Substitutions in an antibody Fv against HPr

The target is the phosphocarrier protein HPr from the Terrabacteria group.

Target sequence: MPEARVILKNPSGLHARPAAVFVQAANGFTADIILQRDGKEANGKSILAVMGLGAKCGTELVIRAEGEDADQALVTLVELVQAGLGEAS

Starting Fv, numbered sequentially along each chain: VH: EVQLVQSGAEVKKPGSSVKVSCKASGGTFRDLYVSWVRQAPGQGLEWMGGIATTFGTANYAQKFQGRVTITADESTSTAYMELSSLRSEDTAVYYCARSYLDSETLSISWGQGTLVTVSS VL: NFMLTQPHSVSESPGKTVTISCTRSSGDIWGFFVYWYQQRPGSAPTTVIYRNDERPSGVPDRFSGSIDSSSNSASLTISGLKTEDEADYYCQSREPFKLIYVFGGGTKLTVL

All structures here are models, and the effects on binding are estimates drawn from them that no experiment has tested.

1. What does light-chain p.Arg94Ile, in CDR-L3, do to the starting design? Prediction: it scores far below the start, which remains the working design. The arginine lies against target Thr76, hydrogen-bonds to it and forms a salt bridge with target Glu79. An isoleucine side chain offers neither charge nor hydrogen bonds, which probably explains the drop, although the variant cannot be placed reliably on the target.

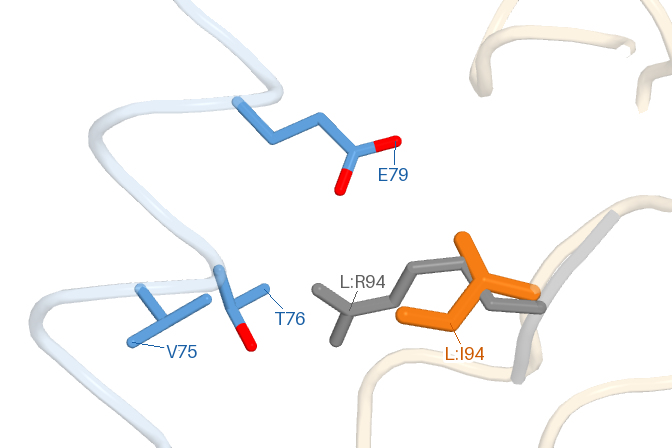
Light-chain p.Arg94Ile is overlaid on the earlier pose, with the old side chain gray, the new one orange and target Val75, Thr76 and Glu79 blue. The close-ups each come from a single predicted structure, whose polar contacts are dashed; the description keeps to bonds found in a majority of the models.

2. How does heavy-chain p.Ser103Tyr, in CDR-H3, fare? Prediction: it is strongly disfavored by the calculation and is dropped. The small serine touches target Gln82 and hydrogen-bonds to it. Tyrosine also has a hydroxyl, but its ring may be too bulky here; there is no dependable model of the complex to check this against.

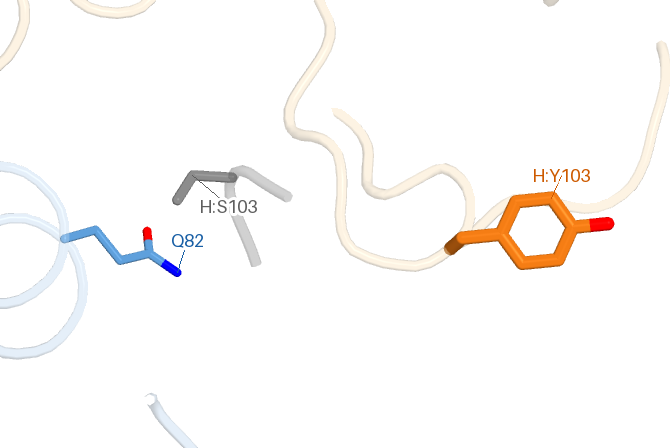
Heavy-chain p.Ser103Tyr is overlaid on the earlier pose beside target Gln82.

3. What follows from light-chain p.Gly31Arg, in CDR-L1? Prediction: the variant ranks higher and becomes the working design. Glycine only grazes target Leu80 and Ala83, whereas arginine rests against Leu80, plausibly through the nonpolar stretch of its side chain. That added packing seems to outweigh the loss of the hydrogen bond from heavy-chain Ser103 to target Gln82.

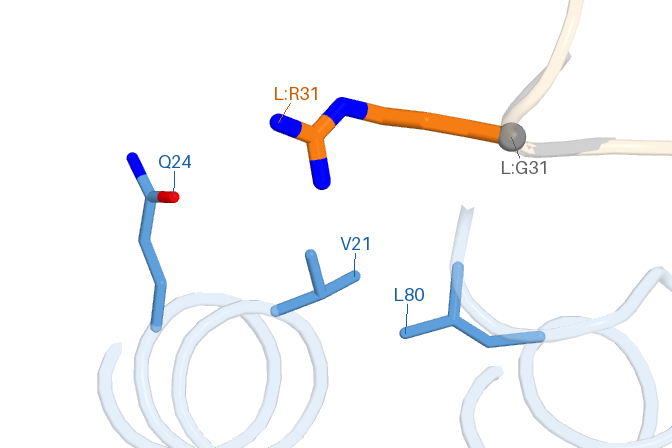
Light-chain p.Gly31Arg is shown with target Val21, Gln24 and Leu80.

4. What about light-chain p.Arg51Asp + p.Arg94Thr, in CDR-L2 and CDR-L3? Prediction: the pair ranks far lower and is set aside. Arg51 sits near the similarly positive target Lys9, so aspartate could in principle relieve a repulsion, while threonine cannot reproduce the salt bridge from Arg94 to target Glu79. Round 1 casts suspicion on position 94, but the substitutions are not separated and the variant's placement is uncertain.

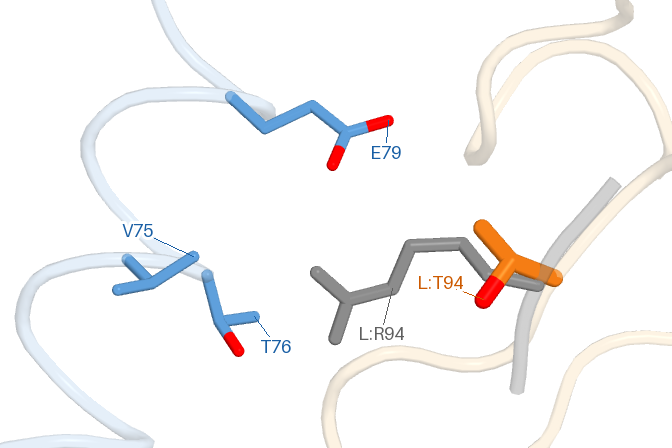
Light-chain p.Arg94Thr is overlaid on the earlier pose near target Val75, Thr76 and Glu79.

5. Where does heavy-chain p.Asn59His + light-chain p.Phe32His, in CDR-H2 and CDR-L1, rank? Prediction: it scores below the working design, which stays. Heavy-chain Asn59 hardly reaches target Gln72, while histidine packs there and hydrogen-bonds to target Asp71. Heavy-chain Phe55 and light-chain Leu99 also pick up target Pro2 and Asp71, respectively. However, light-chain Phe32 covers target Thr76, Glu79 and Leu80, whereas His32 merely skims the first two, and light-chain Phe33 loses its backbone hydrogen bond to Glu79. The losses apparently outweigh the gains, though neither substitution is tested alone.

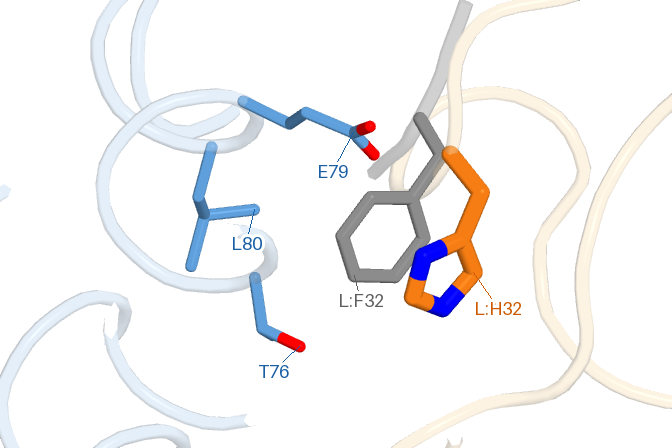
Light-chain p.Phe32His appears with target Thr76, Glu79 and Leu80.

6. What happens with heavy-chain p.Asp102Phe, in CDR-H3? Prediction: it scores far above the working design and is carried forward. Aspartate makes only glancing contact with target Gln82. Phenylalanine settles against target Ala4, Val75 and Val78, and a backbone hydrogen bond to Gln82 forms. Gln82 also gains packing from heavy-chain Glu104 and a hydrogen bond from light-chain Arg51. The likely lesson is that this nonpolar patch suits a ring much better than a carboxylate, which is costly to strip of water.

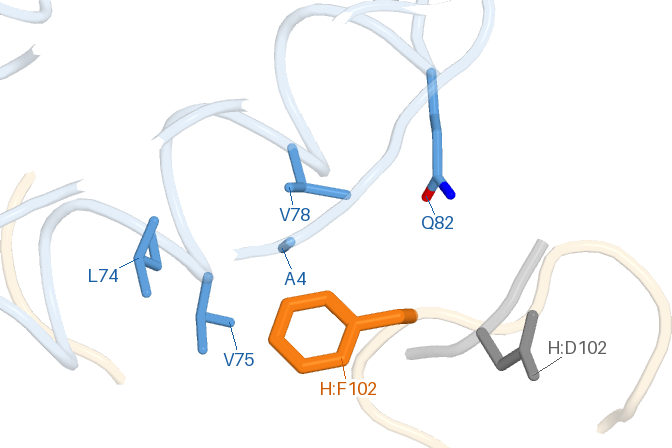
Heavy-chain p.Asp102Phe is shown among target Ala4, Leu74, Val75, Val78 and Gln82.

7. How does light-chain p.Arg31Leu + p.Phe97Leu, in CDR-L1 and CDR-L3, compare? Prediction: the pair is favored by the calculation, and both leucines join the working design. Leu31 lies on target Leu80, as arginine does. Leu97 keeps the phenylalanine's contacts with target Gly28 and Phe29 but gives up Ala25, and light-chain Trp30 leaves target Val21. These contacts do not explain the gain, and neither substitution can be credited alone.

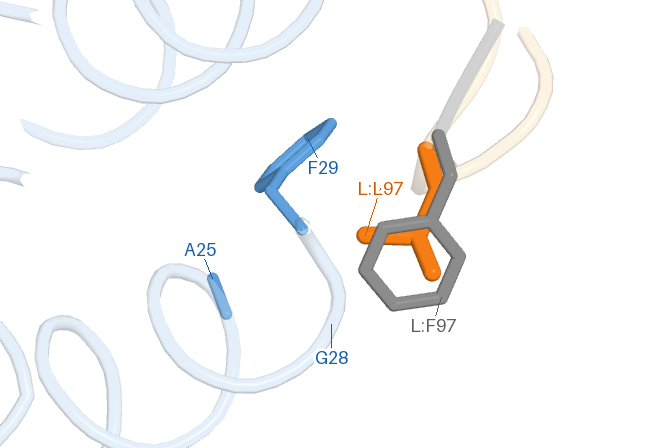
Light-chain p.Phe97Leu appears with target Ala25, Gly28 and Phe29.

8. What is the effect of light-chain p.Phe33Asp, in CDR-L1? Prediction: it is expected to weaken binding greatly and is not kept. Phenylalanine spans target Glu79, Gln82 and Ala83. Aspartate retains the backbone hydrogen bond and contact with Glu79, but loses the rest and brings its negative charge close to that glutamate. Light-chain Phe32 also slips off Glu79, and light-chain Arg51 loses its bond to Gln82. Lost packing and repulsion may both contribute.

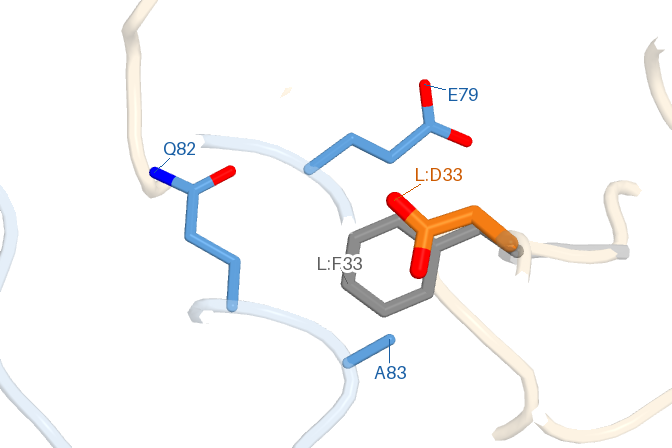
Light-chain p.Phe33Asp is shown with target Glu79, Gln82 and Ala83.

9. How does the calculation treat heavy-chain p.Phe102Glu? Prediction: the variant ranks lower, so phenylalanine stays. Glutamate just brushes target Ala4 and Gln82, giving up the packing on Ala4, Val75 and Val78 and the backbone hydrogen bond to Gln82. Both acidic residues tried here trail phenylalanine, which supports the idea that this patch prefers a hydrophobic partner.

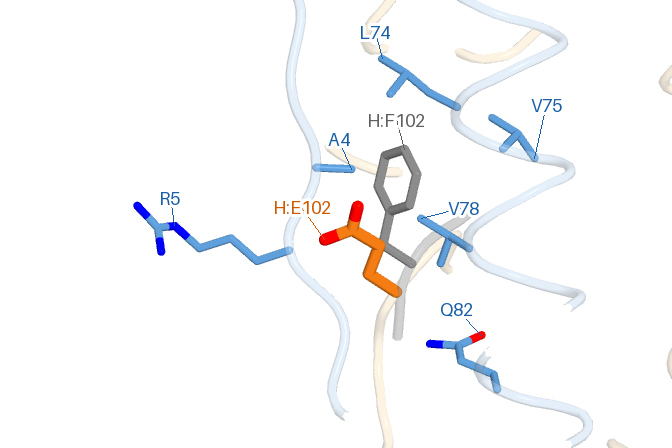
Heavy-chain p.Phe102Glu is shown among target Ala4, Arg5, Leu74, Val75, Val78 and Gln82.

10. What comes of heavy-chain p.Glu104Gly, in CDR-H3? Prediction: it ranks about level with the working design, which keeps its glutamate. Glu104 forms a salt bridge with target Lys9 and leans on target Gln82. Glycine retains only a faint touch on Gln82, and the hydrogen bond from light-chain Arg51 to that residue disappears. Perhaps these polar groups are nearly as well satisfied by water: a salt bridge in a model need not contribute much.

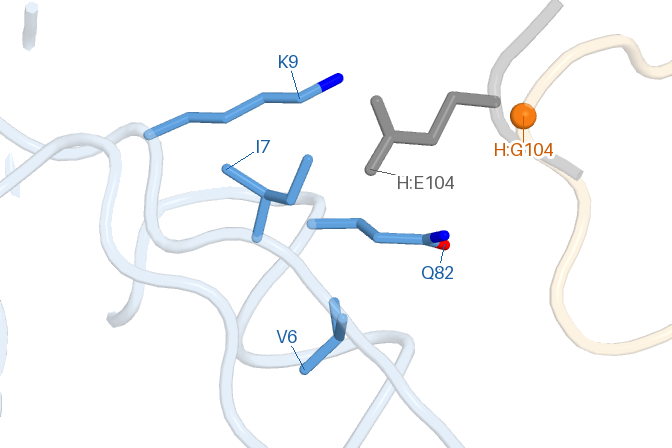
Heavy-chain p.Glu104Gly appears with target Val6, Ile7, Lys9 and Gln82.

11. And heavy-chain p.Leu101Ser, in the same loop? Prediction: it is disfavored by the calculation, and leucine is retained. Leucine sits against target Val75, while the short, polar serine finds no lasting contact. Light-chain Arg51 again loses its bond to target Gln82, but that happens without evident cost in round 10, so the missing hydrophobic contact is the likelier cause.

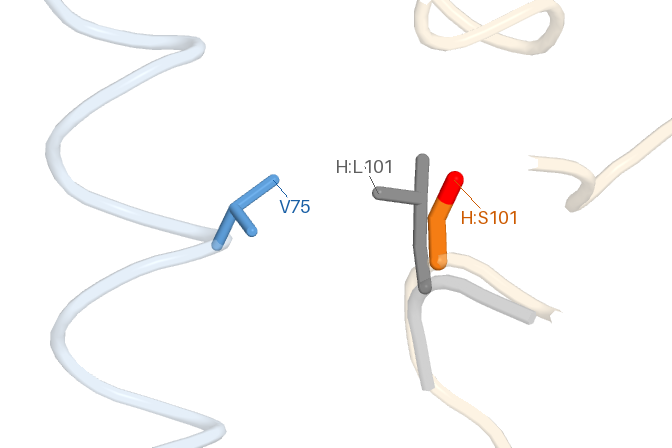
Heavy-chain p.Leu101Ser is shown beside target Val75.

12. What does heavy-chain p.Phe55Asn + p.Thr57Leu do in CDR-H2? Prediction: the pair scores below the working design and is dropped. Phe55 rests on target Asp71 and Leu74, while Thr57 touches and hydrogen-bonds to Asp71. In the variant, Asn55 touches and bonds to Asp71, and Leu57 and light-chain Lys98 meet target Gln72. Losing the cover over Leu74 may matter, but either substitution could be responsible.

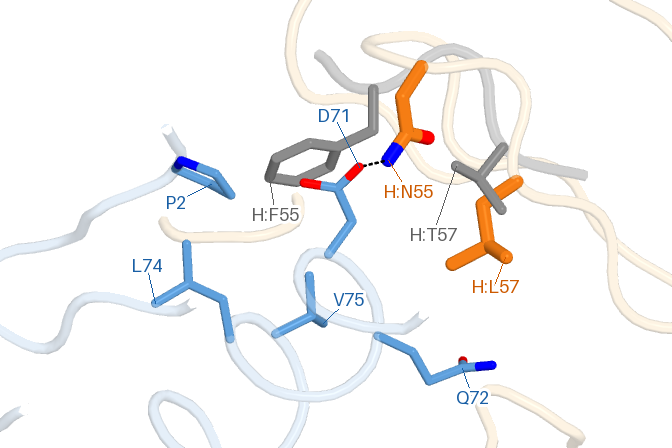
Heavy-chain p.Phe55Asn + p.Thr57Leu appears with target Pro2, Asp71, Gln72, Leu74 and Val75.

13. How does light-chain p.Phe33Val fare? Prediction: it ranks far lower, leaving the working design unchanged. Valine still contacts target Glu79, but lacks the phenylalanine's backbone hydrogen bond to it and its reach to Gln82 and Ala83. Neighboring contacts shift too: light-chain Phe32 leaves target Thr76, and a new hydrogen bond from light-chain Tyr35 to Glu79 does not make up the difference. Since valine is uncharged, the problem it shares with aspartate is probably the loss of the broad ring.

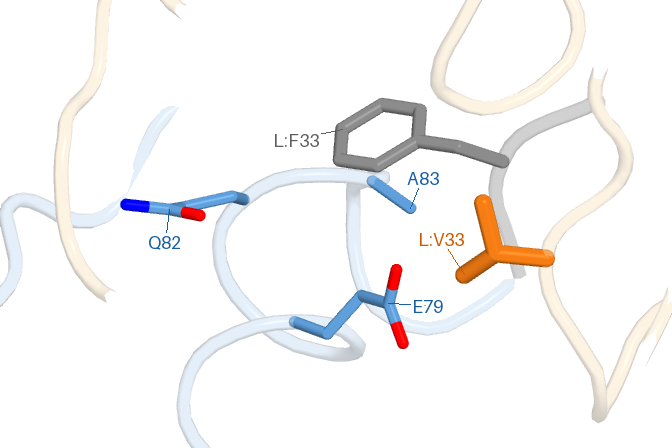
Light-chain p.Phe33Val is shown with target Glu79, Gln82 and Ala83.

14. What of the neighboring substitution, light-chain p.Phe32Val? Prediction: it is computed to weaken binding sharply and is set aside. Where phenylalanine covers target Thr76, Glu79 and Leu80, valine holds no consistent contact. Around it, light-chain Leu31 loses its packing on Leu80, light-chain Arg94 its packing on Thr76, and light-chain Phe33 its backbone bond to Glu79. That bond also vanishes in the histidine variant of round 5, suggesting that Phe32 helps seat its neighbors.

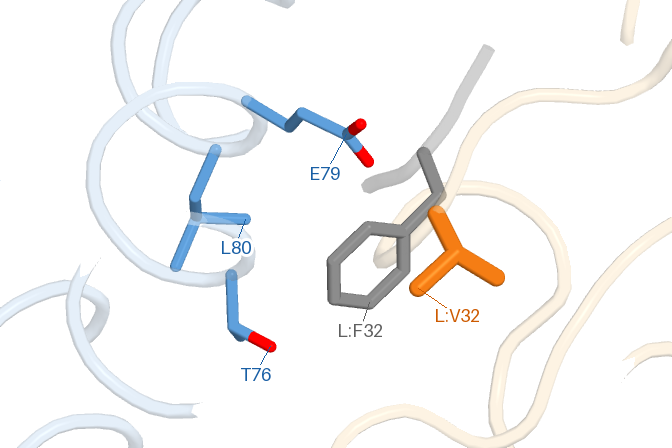
Light-chain p.Phe32Val appears with target Thr76, Glu79 and Leu80.

15. Where does light-chain p.Arg94Asn land? Prediction: it scores far below the working design, so arginine stays. Asparagine can form hydrogen bonds, but it is short and neutral, and the variant has no trustworthy placement on the target. Taken with the isoleucine and threonine variants, this suggests that engaging target Thr76 and Glu79 takes arginine's reach and positive charge.

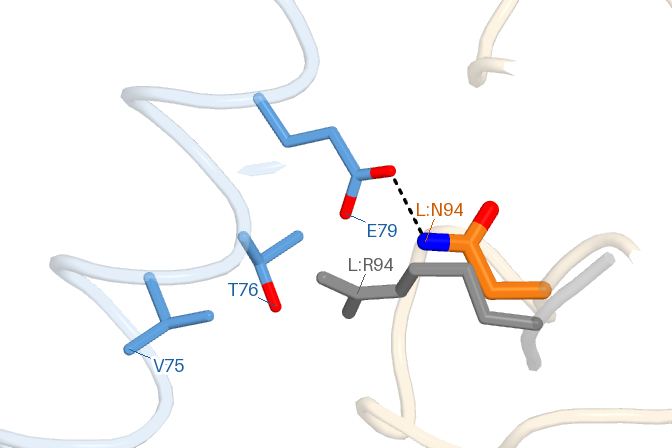
Light-chain p.Arg94Asn is overlaid on the earlier pose near target Val75, Thr76 and Glu79.

16. What results from light-chain p.Phe33Val + p.Glu95Asp, in CDR-L1 and CDR-L3? Prediction: the pair is strongly disfavored by the calculation and is not adopted. Val33 touches target Glu79 and Ala83, but lacks the phenylalanine's contact with Gln82 and its backbone bond to Glu79. Neither acid at position 95 engages the target steadily. Round 13 shows that the valine alone is enough for a large drop.

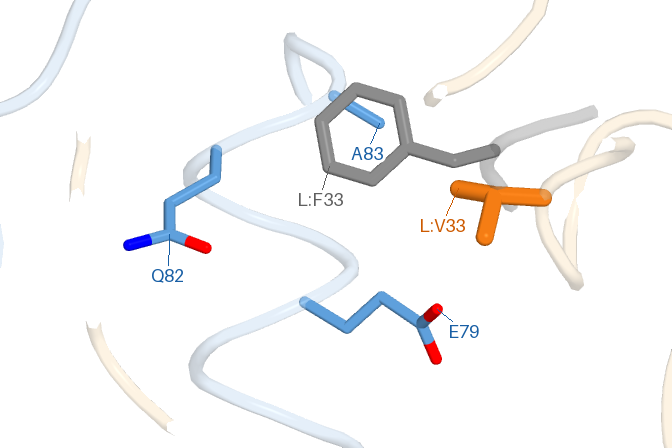
Light-chain p.Phe33Val appears beside target Glu79, Gln82 and Ala83.

17. What does light-chain p.Pro96Gln do in CDR-L3? Prediction: it scores about the same as the working design, which keeps proline. Both residues only graze target Thr76, so there seems to be little contact to gain or lose.

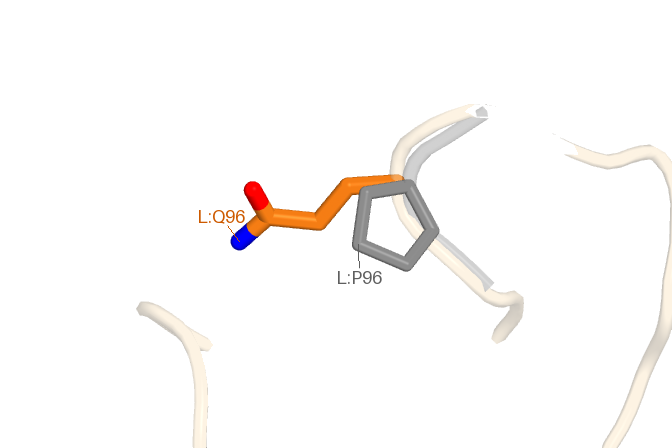
Light-chain p.Pro96Gln is shown with no target residue near enough to draw.

The best design overall is the one from round 7, which carries heavy-chain p.Asp102Phe and light-chain p.Gly31Leu + p.Phe97Leu. It scores far above the start, and its interface is modeled with confidence.

Final sequence: VH: EVQLVQSGAEVKKPGSSVKVSCKASGGTFRDLYVSWVRQAPGQGLEWMGGIATTFGTANYAQKFQGRVTITADESTSTAYMELSSLRSEDTAVYYCARSYLFSETLSISWGQGTLVTVSS VL: NFMLTQPHSVSESPGKTVTISCTRSSGDIWLFFVYWYQQRPGSAPTTVIYRNDERPSGVPDRFSGSIDSSSNSASLTISGLKTEDEADYYCQSREPLKLIYVFGGGTKLTVL

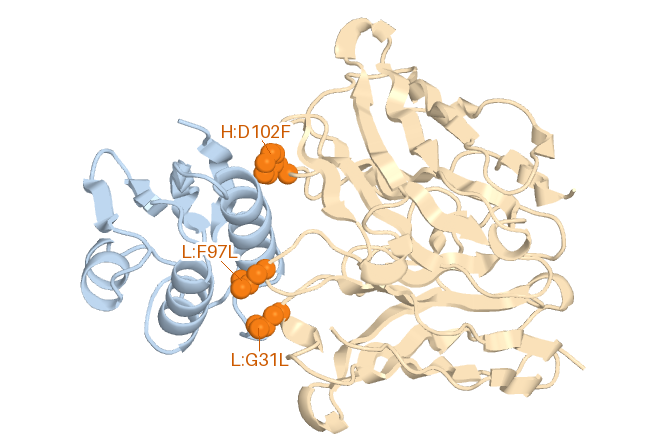
The whole final complex shows the target in pale blue, the binder in pale orange and the side chains that differ from the start as orange spheres.

What, then, does HPr want from a binder? The predictions favor close coverage of the target helix running from Asp71 to Ala83. On the light chain, that means arginine at 94 to engage target Thr76 and Glu79, with phenylalanines at 32 and 33 lying along the helix. On the heavy chain, it means a large hydrophobic residue such as phenylalanine at 102 for target Ala4, Val75 and Val78, supported by leucine at 101. Light-chain Leu31 and Leu97 are favored as a pair, as are heavy-chain Phe55 and Thr57, while heavy-chain 104 and light-chain 96 tolerate the substitutions tried.

The predictions argue against replacing light-chain Arg94, shrinking the side chains at light-chain 32 or 33, placing an acid at light-chain 33 or heavy-chain 102, and introducing serine at heavy-chain 101 or tyrosine at heavy-chain 103.